Antibody Fv variants against a Ceetrepovirus DUF551 protein

The binder covered a patch of the DUF551 domain-containing protein from Ceetrepovirus where short strands and their neighbouring loops displayed aromatic side chains, exposed backbone groups and a few acidic residues. All structures and binding effects described here were computed, and none was measured.

Target sequence: MTKTLADMTPDERQACVGMWCKIGENWLIIMWIDGDEVGLTSPAWTTPFFETAAKITPRFDIPRAWMPDGTPVKDA

Starting Fv: VH: EVQLVQSGAEVKKPGESLKISCKGSGYIFMRHHIAWVRQMPGKGLEWMGMIFYANSTTRYSPSFQGQVTISADKSITTAYLQWSSLKASDTAMYYCARWDLPSPEPSLYWGQGTLVTVSS VL: DIVMTQTPLSSPVTLGQPASISCRSSQSLVAQRGRTLLSWLQQRPGQPPRLLIYKASSRASGVPDRFSGSGAGTDFTLKISRVEAEDVGVYYCMQLLEPPLTFGGGTKVEIK

A model of the two together, with the target as the first chain:
Amino acid sequence: MTKTLADMTPDERQACVGMWCKIGENWLIIMWIDGDEVGLTSPAWTTPFFETAAKITPRFDIPRAWMPDGTPVKDA
Amino acid sequence: EVQLVQSGAEVKKPGESLKISCKGSGYIFMRHHIAWVRQMPGKGLEWMGMIFYANSTTRYSPSFQGQVTISADKSITTAYLQWSSLKASDTAMYYCARWDLPSPEPSLYWGQGTLVTVSS
Amino acid sequence: DIVMTQTPLSSPVTLGQPASISCRSSQSLVAQRGRTLLSWLQQRPGQPPRLLIYKASSRASGVPDRFSGSGAGTDFTLKISRVEAEDVGVYYCMQLLEPPLTFGGGTKVEIK
Repeated sequence: MTKTLADMTPDERQACVGMWCKIGENWLIIMWIDGDEVGLTSPAWTTPFFETAAKITPRFDIPRAWMPDGTPVKDA
Repeated sequence: EVQLVQSGAEVKKPGESLKISCKGSGYIFMRHHIAWVRQMPGKGLEWMGMIFYANSTTRYSPSFQGQVTISADKSITTAYLQWSSLKASDTAMYYCARWDLPSPEPSLYWGQGTLVTVSS
Repeated sequence: DIVMTQTPLSSPVTLGQPASISCRSSQSLVAQRGRTLLSWLQQRPGQPPRLLIYKASSRASGVPDRFSGSGAGTDFTLKISRVEAEDVGVYYCMQLLEPPLTFGGGTKVEIK
């Protein structure tokens, strides 16, 4: 069973910023979180732009796009 | 804070190539799109296309698809707009802009513009 | 493509009087969770554009409260309650719902 952002504490949710998620057929990046509202973007500007935490399952099995503070993921 | 600094004005002849630049300063640009916007003399704004810094994915307005190339070098936080063969109708002001949507407080940062003049 | 239609093309106003600018989109600009992806930009003479209003009605940081935005769906209005000399310029609406991102044709505000 996969864990949605709604199943996480506020700090756990913020740690997921920069991770991928899938909604329908679209792959999106968790861009910001404000309470239960989640902002999403993708390289190609595809929908949806906003969702609730209950609909977002962060993909821990996929390398994140960036760190929660927006910095690049270290390759070293 | 966040600044977008564009390369200087250009005076060119039809048929010449050109690459203009937009350098961002600021650490968080990695997760943003940079767009290019054309403004022909005395005319309105036209969105030309965009690039996503993190992986260089590009989208073009249909009106500009095949007419220009948008690219980026994320190591120096710079986006480019490029023509292989300029036309007189390319005479315009060109802006780059950083879009921060969606966000709780969206930011929209504009470069100062690059005037491109193409004349025989 | 979403077409943005602005009226009027030109709005000469007397200092201290109100101005009202209309923008109509060819389709609804309402995104998920009811967010309306319509922005208003101001371009003063010789300057790049700047953000005035986002999400149809929210003022950007540093924008005076004499600027207000309203509307939903496809019909939007920007109002300047009392025009000042610094408000001279061209105003654009812009949709952010889907590429190509498109602008209205612009409305020139000038002092008569």

Binder residues carry the prefix H: for the heavy chain or L: for the light chain, and target residues have no prefix. Numbering is sequential along each chain and follows no antibody scheme.

In the starting model, both chains surrounded Trp45 in a target loop, while CDR-H2 lay against Pro43 and Ala44. CDR-H3 and CDR-L1 covered Trp32, Glu37, Phe49 and Phe50, and CDR-H1 reached Trp66. Each candidate was compared with the parent sequence, meaning the best design up to that point.

Candidate 1. H:P102F, in CDR-H3, was computed to be strongly unfavorable. The proline had rested against Phe49 and Phe50 while its backbone hydrogen-bonded to Trp32. With phenylalanine, the binder could not be placed reliably on the target. The site probably lacked room for the larger ring, or the loop depended on the rigidity of proline. The change was dropped.

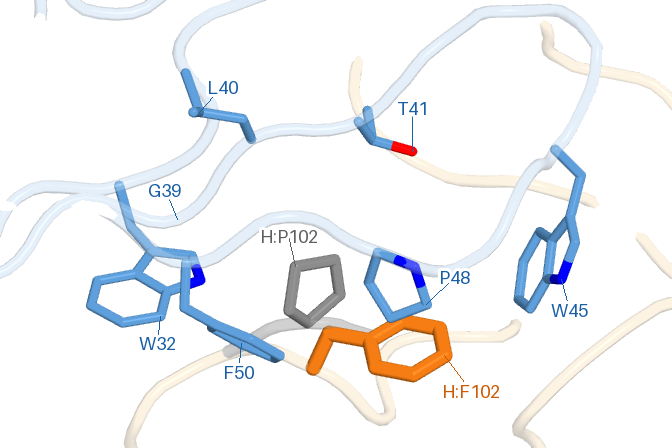
H:P102F, with the old side chain in gray, the new one in orange, and target residues including Trp32, Trp45 and Phe50 in blue. Only one of the repeated predictions is pictured each time, with dashes for its possible hydrogen bonds; the text follows the consensus of the predictions, so the two can differ.

Candidate 2. H:F52E, in CDR-H2, brought a large predicted loss and was discarded. H:Phe52 had sat among Ile29, Pro43 and Trp66, and the glutamate variant gave no trustworthy binding geometry. A carboxylate is costly to strip of water, and this nonpolar patch probably offered little in return.

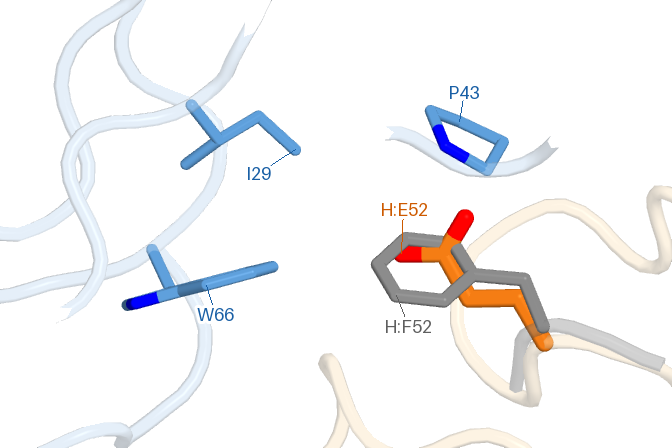
H:F52E laid onto the parent's pose, beside target Ile29, Pro43 and Trp66.

Candidate 3. H:R31A, in CDR-H1, left predicted affinity about the same. Arginine had touched Trp66 and Gly70, whereas alanine touched Met31 and Trp66, and the neighbouring H:Met30 picked up Trp66 and Pro72. The long, charged side chain therefore seemed dispensable, but the parent sequence was retained.

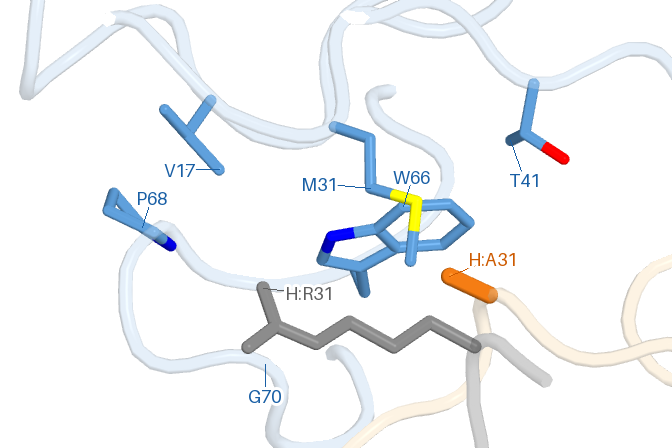
H:R31A near target Met31, Trp66 and Gly70.

Candidate 4. With L:L97I, in CDR-L3, predicted affinity increased, and this candidate became the parent sequence. Both leucine and isoleucine only grazed Trp45 and Phe49. Elsewhere, H:Pro102 exchanged its contact with Phe49 for one with Thr41, and H:Met50 lost Ala44. These contacts did not explain the result, although the beta-branched side chain may have altered the shape of the loop.

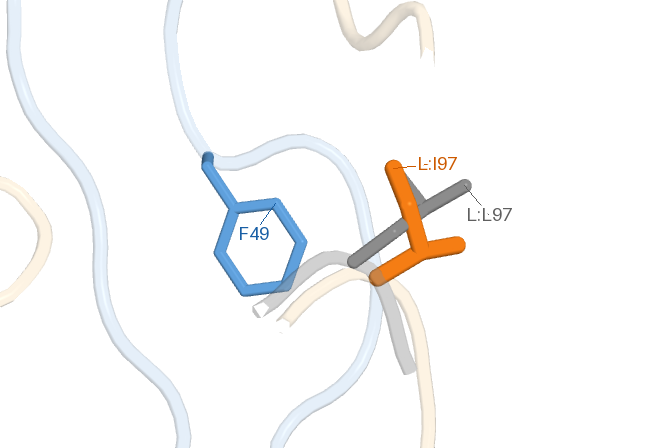
L:L97I beside target Phe49.

Candidate 5. H:N55D in CDR-H2 and L:R33N in CDR-L1 were together computed to be unfavorable, and neither was kept. H:Asn55 had leaned on Pro43, which aspartate scarcely reached. L:Asn33 stayed against Phe50 and Glu51 but lacked the arginine's salt bridge to Glu37, and L:Gln32 lost its hydrogen bond to the Phe49 backbone. Making the binder more negative may have suited this acidic target poorly, but the two changes could not be judged separately.

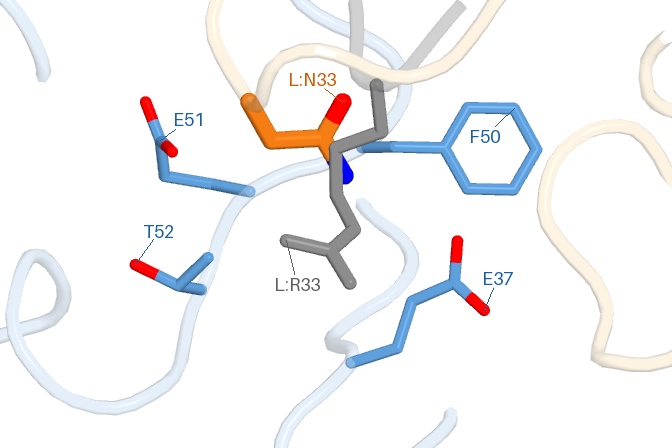
L:R33N with target Glu37, Phe50, Glu51 and Thr52.

Candidate 6. The CDR-H2 change H:A54F made the modelled interface deteriorate. Alanine had made no consistent contact, while phenylalanine reached Trp20, Pro43, Ala65 and Trp66. However, the binder shifted, H:His33 lost its hydrogen bonds to the backbone of Ser42 and Pro43, and H:Phe52 left Ile29. The added nonpolar contact apparently did not repay this disruption, and alanine stayed.

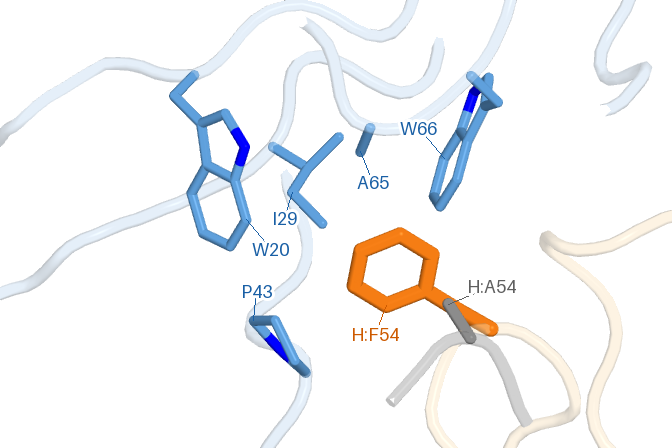
H:A54F among target Trp20, Pro43, Ala65 and Trp66.

Candidate 7. H:Y53P in CDR-H2, combined with H:W99L in CDR-H3, gave a predicted gain, and both entered the parent sequence. Neither residue at H:53 held a steady contact with the target. H:Trp99 had only brushed Trp45 in the parent, whereas the smaller leucine settled against it, and contact with Gly70 passed from H:Arg31 to H:Ile28. Leucine may have fitted better and proline may have stiffened its loop, but neither was tested alone.

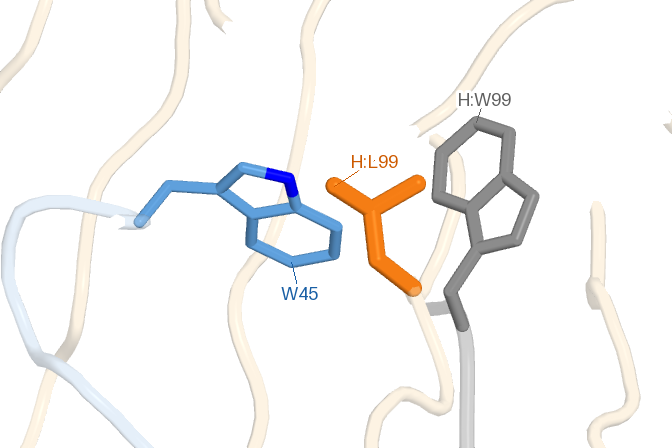
H:W99L next to target Trp45.

Candidate 8. After H:T57W, in CDR-H2, predicted affinity decreased. Tryptophan touched Pro43 and Ala44 just as threonine had, so its bulk found no new partner, while H:Arg59 stopped packing against Ala44. The indole may have crowded that neighbour. Threonine was retained.

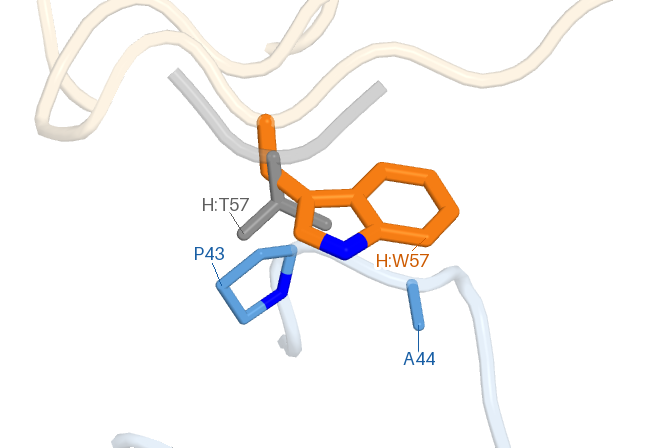
H:T57W alongside target Pro43 and Ala44.

Candidate 9. H:S103G, in CDR-H3, was computed to be roughly neutral and was not carried forward. Serine had made marginal contact with Trp32, and glycine only skimmed Trp32 and Phe50. H:Pro102 lost its contact with Met31 at no evident cost. The serine hydroxyl appeared to contribute little.

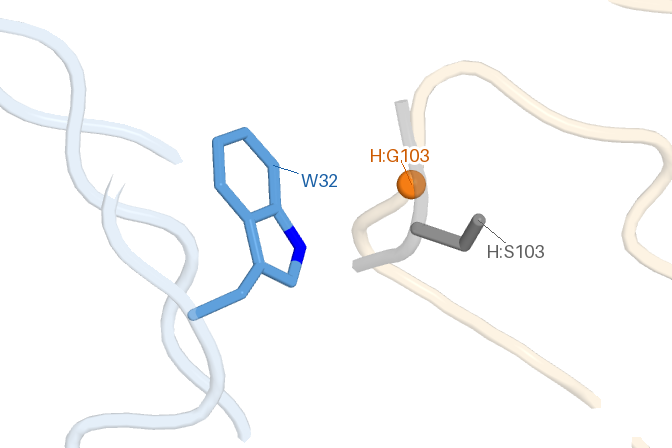
H:S103G near target Trp32.

Candidate 10. With H:F52I, predicted affinity decreased sharply, and the change was rejected. In this parent the CDR-H2 phenylalanine had contacted Ile29, Thr41, Pro43 and Trp66, but isoleucine yielded no dependable model of the complex. Taken with the glutamate result, this suggested that nonpolar character alone was insufficient and that the patch called for the reach and flat face of a ring.

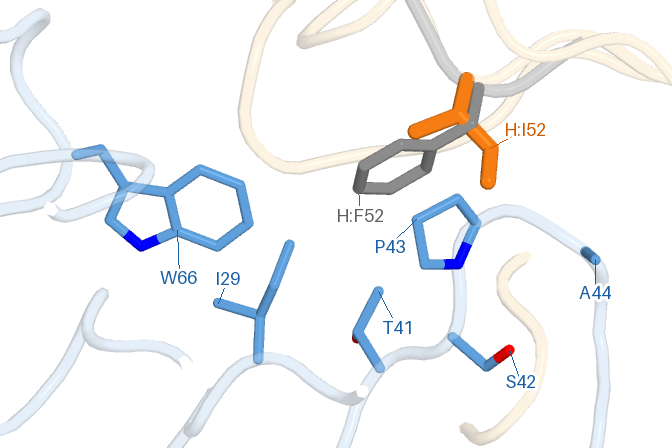
H:F52I superimposed on the parent's pose, with target Ile29, Thr41, Pro43 and Trp66.

Candidate 11. H:S103T produced no clear predicted gain or loss, so serine remained. Threonine lightly touched Trp32, as serine had, and was equally marginal against Phe50. Since both removing and enlarging the side chain were tolerated, this CDR-H3 position seemed to lie at the fringe of the interface.

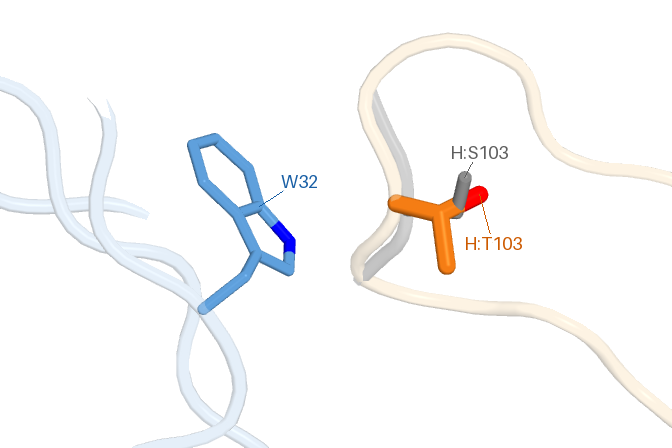
H:S103T beside target Trp32.

Candidate 12. L:R35Y, in CDR-L1, improved the modelled interface and joined the parent sequence. Arginine had formed a salt bridge with Glu37 and lain against Phe50. Tyrosine kept both partners, now hydrogen-bonding to Glu37, while H:Leu101 gained contact with Phe50 and H:Thr57 lost Ala44. A phenol plausibly suited this mixed site by offering a ring to the aromatic residue and a hydroxyl to the acid, with no charge of its own to bury.

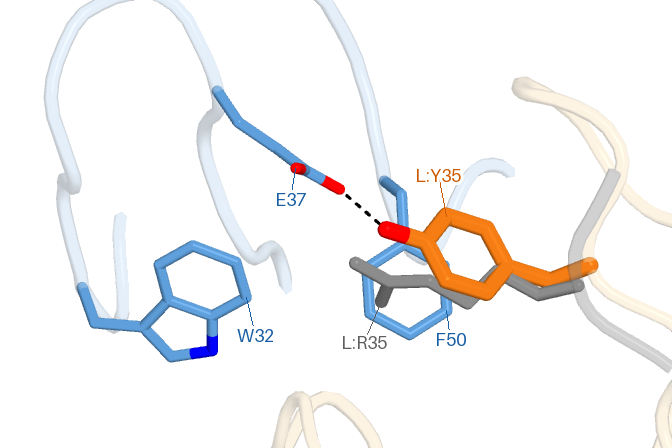
L:R35Y with target Trp32, Glu37 and Phe50.

Candidate 13. H:R59F, in CDR-H2, resulted in a predicted loss and was set aside. Arginine had rested on Ala44 and hydrogen-bonded to its backbone, whereas phenylalanine made no lasting target contact. The ring has neither the length nor the hydrogen-bond donors of arginine, which was the likely cause. A new contact between H:Pro102 and Thr41 did not compensate.

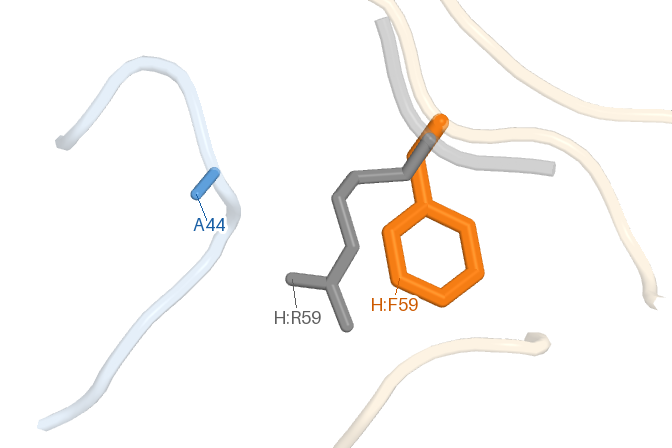
H:R59F near target Ala44.

Candidate 14. For L:P99L, in CDR-L3, predicted affinity held about level, and proline was kept. Both residues lay against Trp45, suggesting that either nonpolar side chain could line this side of the indole. Elsewhere, H:Thr57 regained Ala44, while H:His32 lost Met31 and H:Asn55 lost Pro43.

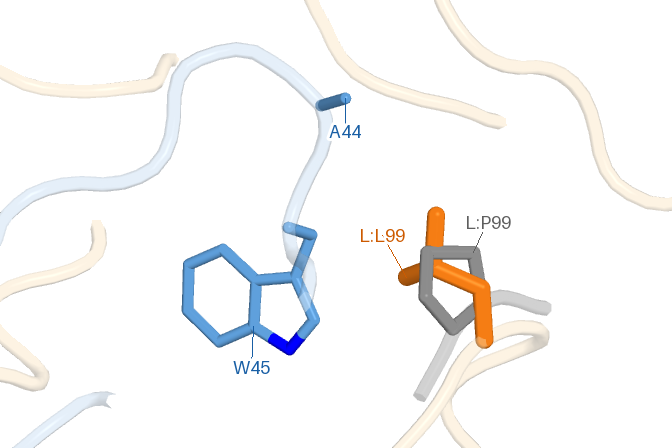
L:P99L next to target Ala44 and Trp45.

Candidate 15. When H:F52Y in CDR-H2 was paired with L:R33K in CDR-L1, the modelled interface deteriorated, and neither change was adopted. Tyrosine preserved the contacts with Ile29, Thr41 and Pro43 but lost Trp66. Lysine touched Glu37, Phe50 and Glu51, where arginine in this parent had touched Phe50, Glu51 and Thr52. The extra hydroxyl may have fitted the largely nonpolar patch poorly, although the lysine could also have been responsible.

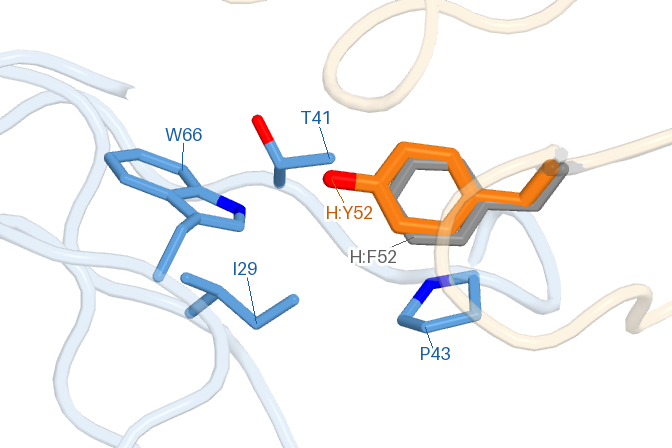
H:F52Y among target Ile29, Thr41, Pro43 and Trp66.

The best design overall was candidate 12, which carried H:Y53P, H:W99L, L:L97I and L:R35Y. It showed a large predicted gain over the starting Fv, and its interface was modelled with confidence.

Final Fv: VH: EVQLVQSGAEVKKPGESLKISCKGSGYIFMRHHIAWVRQMPGKGLEWMGMIFPANSTTRYSPSFQGQVTISADKSITTAYLQWSSLKASDTAMYYCARLDLPSPEPSLYWGQGTLVTVSS VL: DIVMTQTPLSSPVTLGQPASISCRSSQSLVAQRGYTLLSWLQQRPGQPPRLLIYKASSRASGVPDRFSGSGAGTDFTLKISRVEAEDVGVYYCMQLIEPPLTFGGGTKVEIK

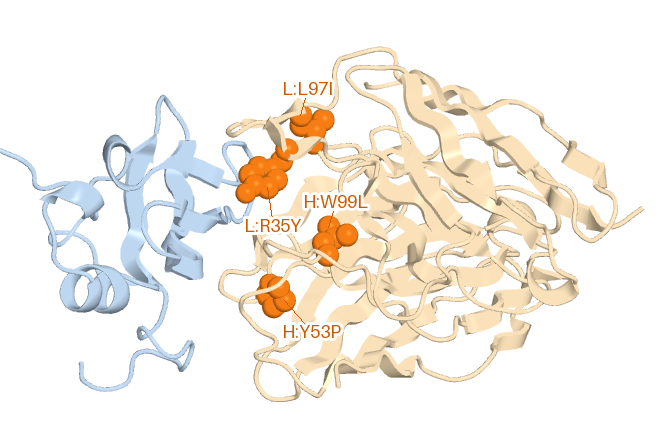
The whole final complex, with the target in pale blue, the binder in pale orange and the side chains that differ from the start as orange spheres.

The predictions favored a binder that enclosed Trp45 with nonpolar, non-aromatic side chains, here H:Met50, H:Leu99, H:Leu101, L:Leu96, L:Pro99 and L:Leu101, and held the backbone from Ser42 to Ala44 through hydrogen bonds from H:His33 and H:Arg59. They also favored phenylalanine at H:52 against Ile29, Pro43 and Trp66, a compact proline at H:102 beside Trp32 and Phe50, and tyrosine at L:35 to serve both Glu37 and Phe50. Isoleucine was preferred at L:97 despite little direct contact, and H:Pro53 and H:Leu99 were supported only as a pair. H:31, H:103 and L:99 tolerated the substitutions tried.

The models argued against an acidic or aliphatic replacement at H:52, against large rings at H:54, H:57, H:59 and H:102, and against both paired changes that removed L:Arg33. On this surface, they favored close-fitting side chains that preserved the hydrogen bonds to the target's backbone over added bulk.